# A Minibinder Against an Mrr Domain, Side Chain by Side Chain

At the centre of this site sat a tyrosine, on a loop flanked by helices. It belonged to our target, a restriction endonuclease type IV Mrr domain-containing protein from Candidatus Woesearchaeota.

The target sequence: MGHHTPRRACSKKPCATVGSARKATSTMGQRFERYCAQLYRDAGYRGVRHNVLYTIDKMKVQIDLVYRVRLHERFAECKYRTSDEVGLDEVAKFASQLSLLSVPGKRAEMLTNSTYTLRAAAYAQQQGILLYDLEDLTRMEASRASLLTRLTNRVPDVQRLIRRA

Our starting point, a 74-residue minibinder: MRKATSRELFRLLNRFKEKALEEDEPLSFEEFEEEAREYRKEYEKEGGIDFSSKEASVELLIKFAYEEYVEERE

The two are predicted to dock like this:
Amino acid sequence: MGHHTPRRACSKKPCATVGSARKATSTMGQRFERYCAQLYRDAGYRGVRHNVLYTIDKMKVQIDLVYRVRLHERFAECKYRTSDEVGLDEVAKFASQLSLLSVPGKRAEMLTNSTYTLRAAAYAQQQGILLYDLEDLTRMEASRASLLTRLTNRVPDVQRLIRRA
Amino acid sequence: MRKATSRELFRLLNRFKEKALEEDEPLSFEEFEEEAREYRKEYEKEGGIDFSSKEASVELLIKFAYEEYVEERE
Repeated sequence: MGHHTPRRACSKKPCATVGSARKATSTMGQRFERYCAQLYRDAGYRGVRHNVLYTIDKMKVQIDLVYRVRLHERFAECKYRTSDEVGLDEVAKFASQLSLLSVPGKRAEMLTNSTYTLRAAAYAQQQGILLYDLEDLTRMEASRASLLTRLTNRVPDVQRLIRRA
Repeated sequence: MRKATSRELFRLLNRFKEKALEEDEPLSFEEFEEEAREYRKEYEKEGGIDFSSKEASVELLIKFAYEEYVEERE
């Protein structure tokens, strides 16, 4: 029989010391959000914030990423998928959140590790929302690596660091 | 031979991950990647499909699929 540590329910609560883990494992969705945030920071965007909460009257709206471009903010939603595409309902939900914040679709984008259905893409285009799919993430990865190489003064050292990234 | 779409690639690697989860023996990342690439090669031959233009996407998706694999084995 496997041996499980009951320390997942630490009674002292000043620390989560389960197997020296200080907190619960994040979901794939949360990991994807952090991956996207770091991808944007590496691309040179400033003021990248994750899980930004807005309160409008009695409503709460949480945006996955908010970041600054020149004189305005942009808003991004990250959709991690295990087996399916991002559908119309997800884009419509994001558009509704943007509407509550008085943010035009042209200030917003979505990112996914998957693809978007044709209806989702058509609706996003109508709303002015940019859509980034798997191929776009791949291009951002390549662009990130190239940018990091150009920003360095000591190529040999940076080449080792970029090799790791 | 026709070029694969990103949708086909995404579904292919998800199917491989599901098959890998059916096995009792855990795979290391290196083993997972090797078997995922073999699975893709078999699919290419059987379907007359070319994924060569998607190689960077294959790498990224394998990394994500492996993280799912590890998490779902728990």

Every structure and binding outcome here came from a prediction model, and none was measured. That tyrosine was the target's Y80, and the binder met it with helix 3, while helix 1 lay along the loop beyond it. We compared each mutant with the template, meaning the best design up to that point.

## The loop and the flanking helix

Relative to the template, F10->K, in the binder's helix 1, was predicted to bind worse. The phenylalanine had rested against the target's R81 through D84 and S114. Lysine hydrogen-bonded to the backbone of R81 and T82 and touched N113 and S114, while the binder's N14 lost the target's S83. Those bonds perhaps did not repay the cost of pulling a charge out of water.

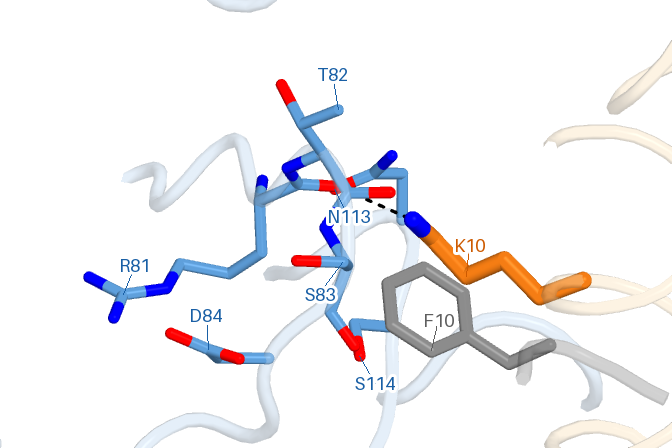
F10->K beside the target's R81 through D84, N113 and S114, with the old side chain gray, the new one orange and target residues blue. Dashes in these pictures mark polar contacts in a single prediction; the text counts only contacts that most of the models share.

Per the model, A56->F, in helix 3, severely impaired recognition of the target. Alanine had sat against the target's T138, and with phenylalanine the binder could not be placed reliably. A large, rigid ring may not have fitted there.

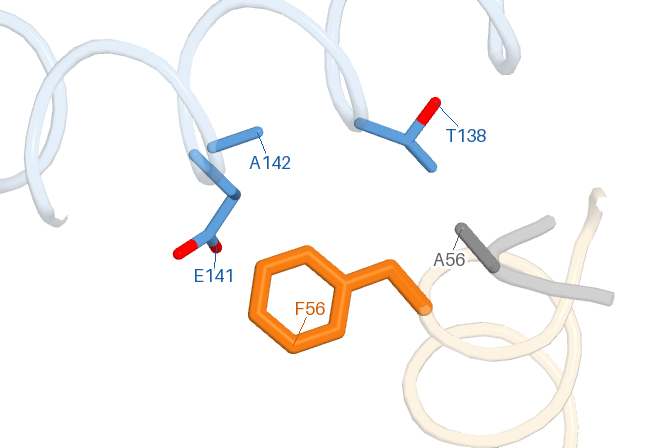
A56->F with the target's T138, E141 and A142.

For K54->Y, in a binder loop, predicted binding moved downward. Lysine had formed a salt bridge with the target's E135, which neutral tyrosine could not reproduce. That loss was a plausible cause, though the mutant's pose was too uncertain to inspect.

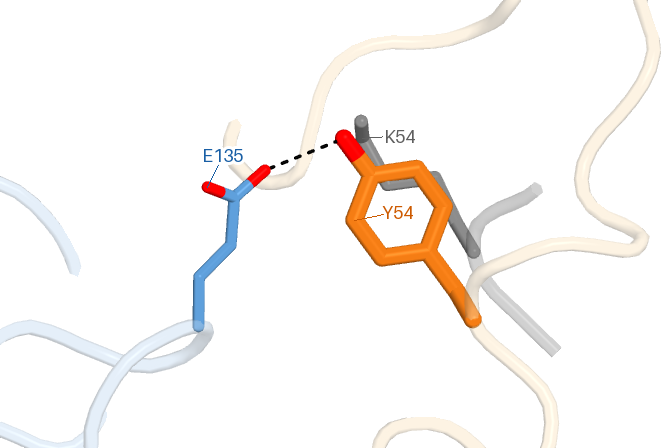
K54->Y with the target's E135.

## The middle of helix 3

With L61->N, the computed call was weaker binding. Leucine had leaned on the target's L134, one greasy side chain against another. No dependable pose emerged, but a polar amide was presumably a poor partner for that surface.

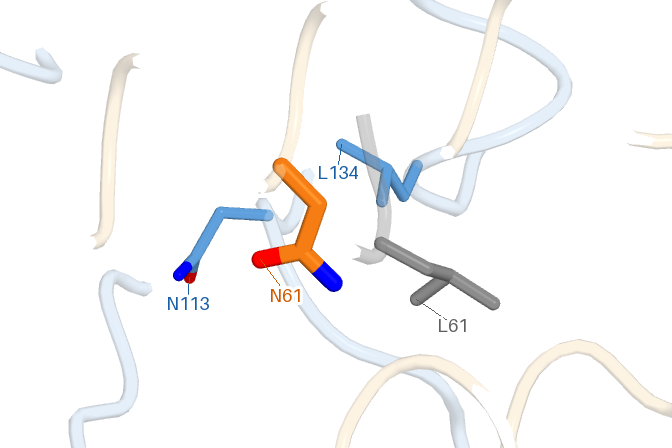
L61->N with the target's N113 and L134.

Carrying E68->D, the design was predicted to be a weaker binder than the template. Glutamate had touched the target's M28, Y80 and T82 and hydrogen-bonded to Y80. Aspartate kept the charge but was a carbon shorter, and the model settled on no clear arrangement. Reach seemed to matter.

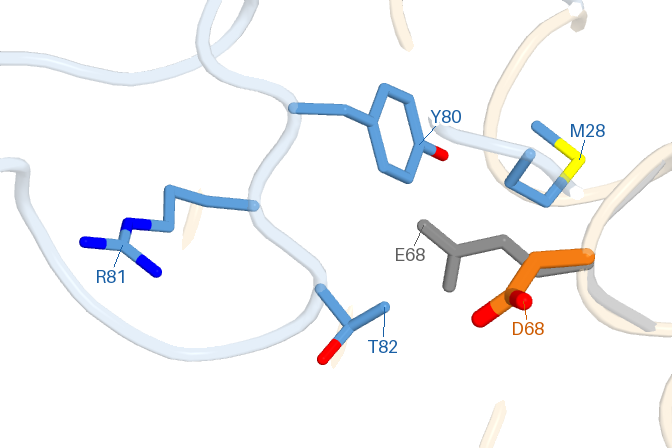
E68->D laid onto the earlier design's pose, with the target's M28, Y80, R81 and T82.

Compared with the template, F64->T was expected to bind far worse. The ring had nestled among the target's F32, Y35, Y80 and N113, a largely aromatic pocket. The mutant's placement was unresolved, and I would infer that threonine was much too small to fill that space.

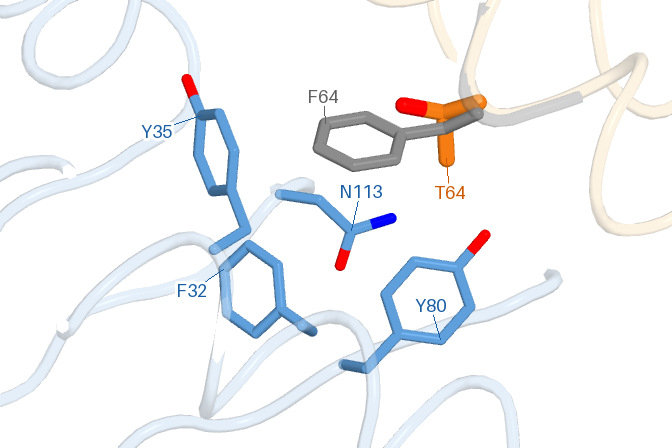
F64->T laid onto the earlier design's pose, with the target's F32, Y35, Y80 and N113.

In the model, E68->R badly damaged recognition, and no trustworthy pose remained. It replaced the glutamate that accepted a hydrogen bond from the target's Y80 with a longer, positive side chain. With the target's R31 and R81 in the neighbourhood, repulsion may have added to the misfit.

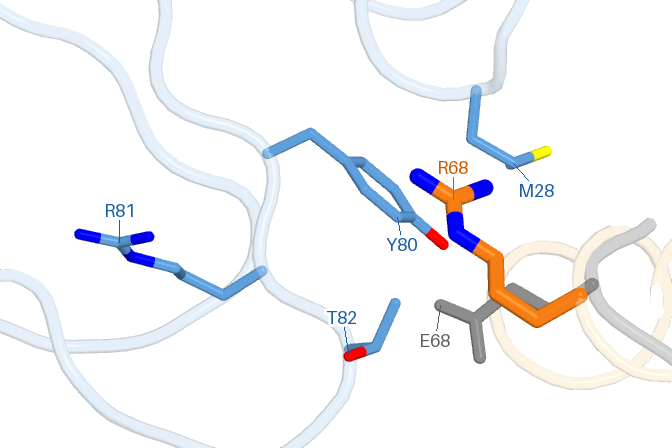
E68->R laid onto the earlier design's pose, with the target's M28, Y80, R81 and T82.

## Around the tyrosine and its loop

For F10->M, predicted binding moved upward, and this mutant became the template. Methionine touched the target's R81, S83 and S114, giving up the ring's contacts with T82 and D84. The binder's E68 gained a hydrogen bond to the target's T82, while N14 and A56 lost their contacts with the target's S83 and T138. A flexible, uncharged side chain perhaps let the loop sit more comfortably.

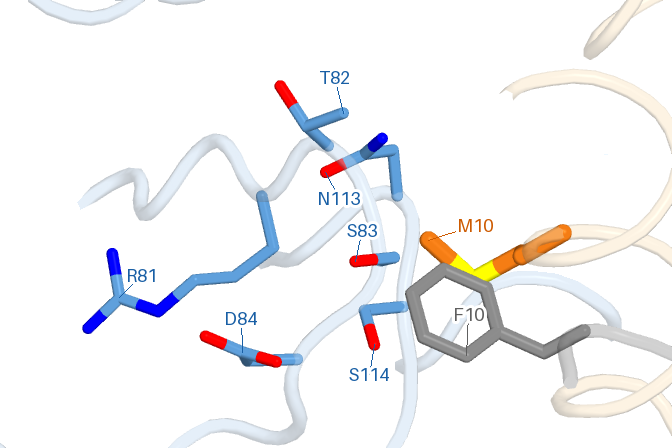
F10->M with the target's R81 through D84, N113 and S114.

On this new template, the computed call for E68->N was weakened binding. Glutamate had been hydrogen-bonding to the target's Y80 and T82. Asparagine lost both and touched only M28. Like aspartate, it was probably too short.

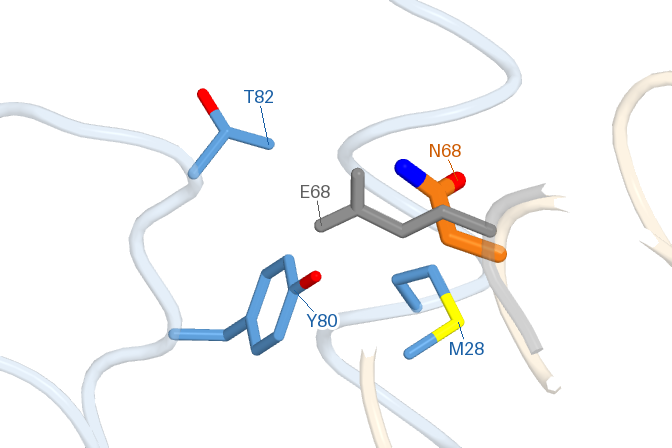
E68->N with the target's M28, Y80 and T82.

Carrying E71->L, the design was predicted to be a stronger binder, and we kept the substitution. Here, further along helix 3, glutamate had touched only the target's T27. Leucine spread across A24, T27, M28 and R31, although the binder's L60 slipped off the target's L137. The gain plausibly came from covering more nonpolar surface.

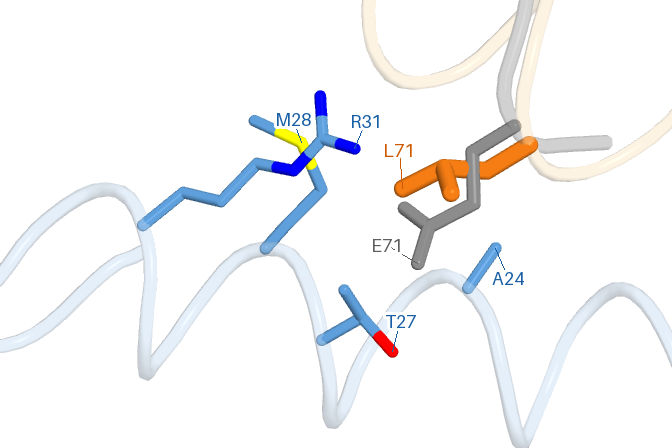
E71->L with the target's A24, T27, M28 and R31.

Relative to the template, now holding M10 and L71, N14->Y was predicted to bind about the same. In helix 1, asparagine had touched the target's T82. Tyrosine also reached Y80 and hydrogen-bonded to it, and the pose shifted. The binder's M10 and R11 gained contacts with the target's T82 and S83, respectively, but F64 lost the target's Y80 and E68 lost its T82. Gains and losses apparently cancelled, and N14 stayed.

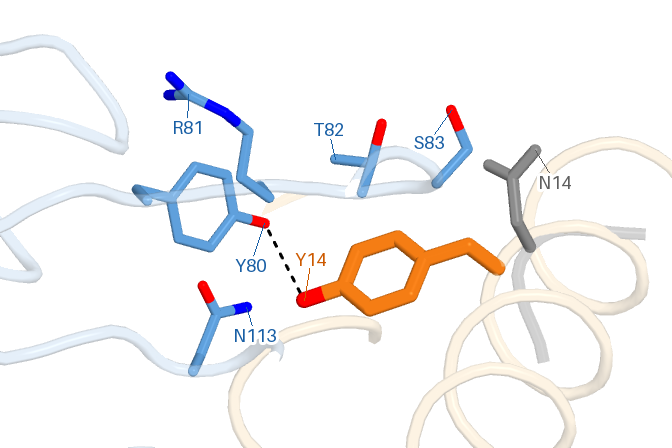
N14->Y with the target's Y80 through S83 and N113.

Per the model, M10->K sharply impaired recognition. Methionine had lain against the target's R81, S83, N113 and S114, whereas lysine again bonded to the backbone of R81 and T82. Among other shifts, the binder's S6 gained a hydrogen bond to the target's E135, while S57 and E68 lost theirs to the target's T138 and T82. Both lysine mutants suggested that this spot disliked a positive charge.

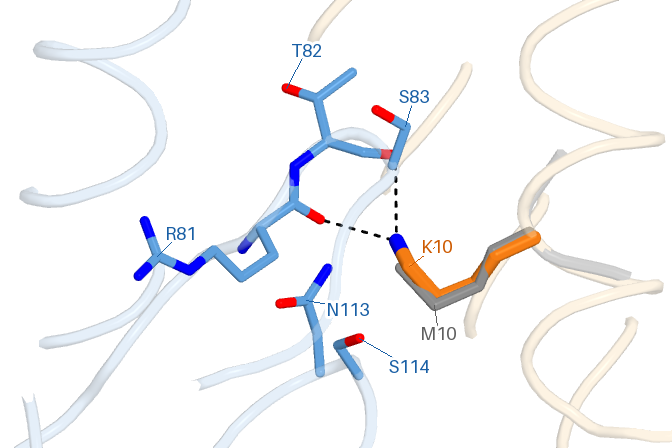
M10->K with the target's R81, T82, S83, N113 and S114.

## Side chains across the interface

For A56->L, predicted binding moved in neither direction, so alanine stayed. It had only grazed the target's T138, and leucine made fuller contact to no evident benefit. Leucine was perhaps small and pliable enough to fit where phenylalanine had not on the earlier template.

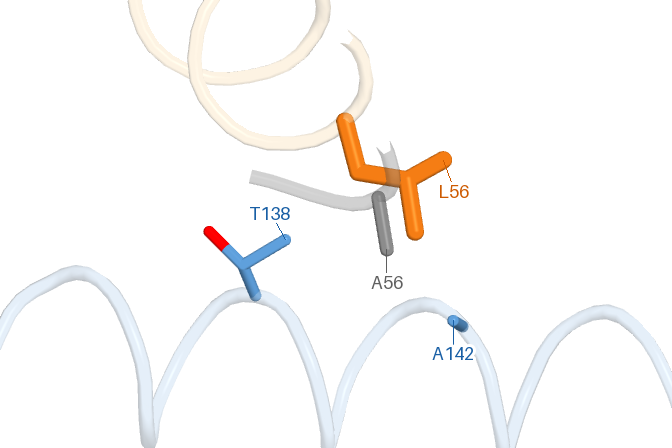
A56->L with the target's T138 and A142.

With R7->Y, in helix 1, the computed call was essentially unchanged, and we retained arginine. Its salt bridge with the target's E85 gave way to a ring against D84 and E85 and a hydrogen bond to the backbone of S83. The binder's S6 also bonded to the target's E135, and M10 shifted along the loop. One set of interactions seemed to stand in for another.

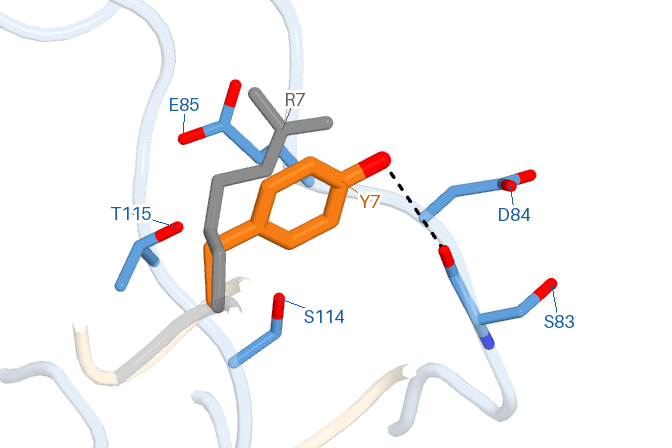
R7->Y with the target's S83, D84, E85, S114 and T115.

Carrying E68->Q, the design was expected to be a weaker binder than the template. Glutamine kept the hydrogen bonds to the target's Y80 and T82 and the contact with M28, but sat less snugly against the first two. The binder's L60 regained the target's L137. Since length was preserved, I would infer that glutamate's charge mattered as well as its reach.

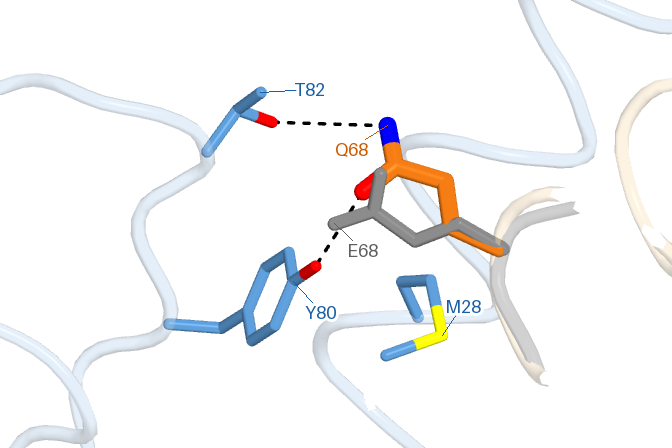
E68->Q with the target's M28, Y80 and T82, the old binder laid onto the new pose.

## Away from the main site

Against the template, A20->Q was predicted to bind better, and it was carried forward. Neither alanine nor glutamine at this helix 1 position made lasting contact with the target, so the contacts did not explain the result.

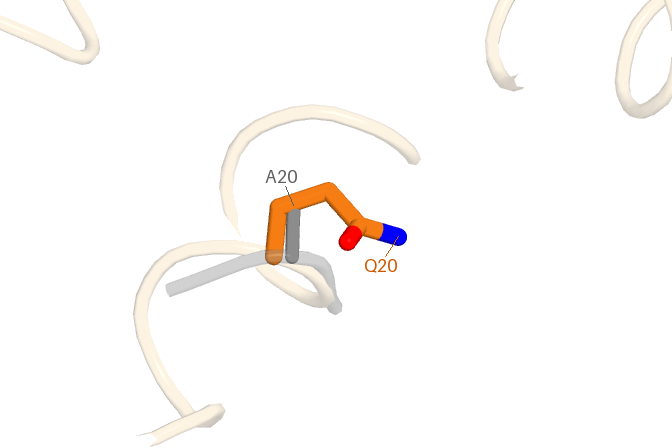
A20->Q, with no target residue close enough to be drawn.

In the model, V70->L, in helix 3, left recognition about where it was, and valine stayed. Valine had no persistent partner, and leucine just brushed the target's R163. The binder's F29 newly met the target's Q159, and its K63 met V158 and Q159, but these outlying contacts appeared to add little.

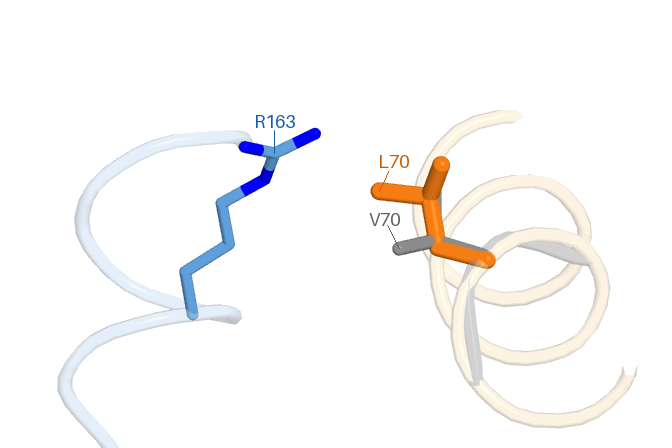
V70->L with the target's R163, the old binder laid onto the new pose.

## What this target wanted

The best design overall combined F10->M, E71->L and A20->Q. It was predicted to bind far better than the start, with a confidently modelled interface.

Its sequence: MRKATSRELMRLLNRFKEKQLEEDEPLSFEEFEEEAREYRKEYEKEGGIDFSSKEASVELLIKFAYEEYVLERE

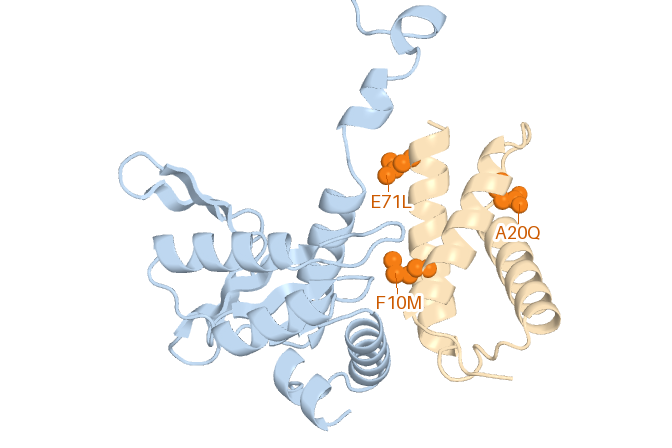
The final complex, with the target pale blue, the binder pale orange and the side chains that differ from the start as orange spheres.

The predictions favored a nonpolar face on the binder's helix 3: F64 in the target's aromatic pocket, L61 against its L134 and L71 over its M28 and R31. Beside these, binder position 68 needed glutamate, apparently for both length and charge, to engage the target's Y80 and T82. Flexible, uncharged M10 suited the target's loop, and K54 supplied a salt bridge to the target's E135. The binder's S57, L60 and E67 also made contact but were never varied.

The predictions argued against lysine at binder position 10, tyrosine at 54, phenylalanine at 56, small polar residues at 61 or 64, and every replacement tried at 68. They tolerated tyrosine at 7 or 14 and leucine at 56 or 70, where new contacts alone brought no computed gain, and they preferred glutamine at 20 for reasons the interface did not reveal.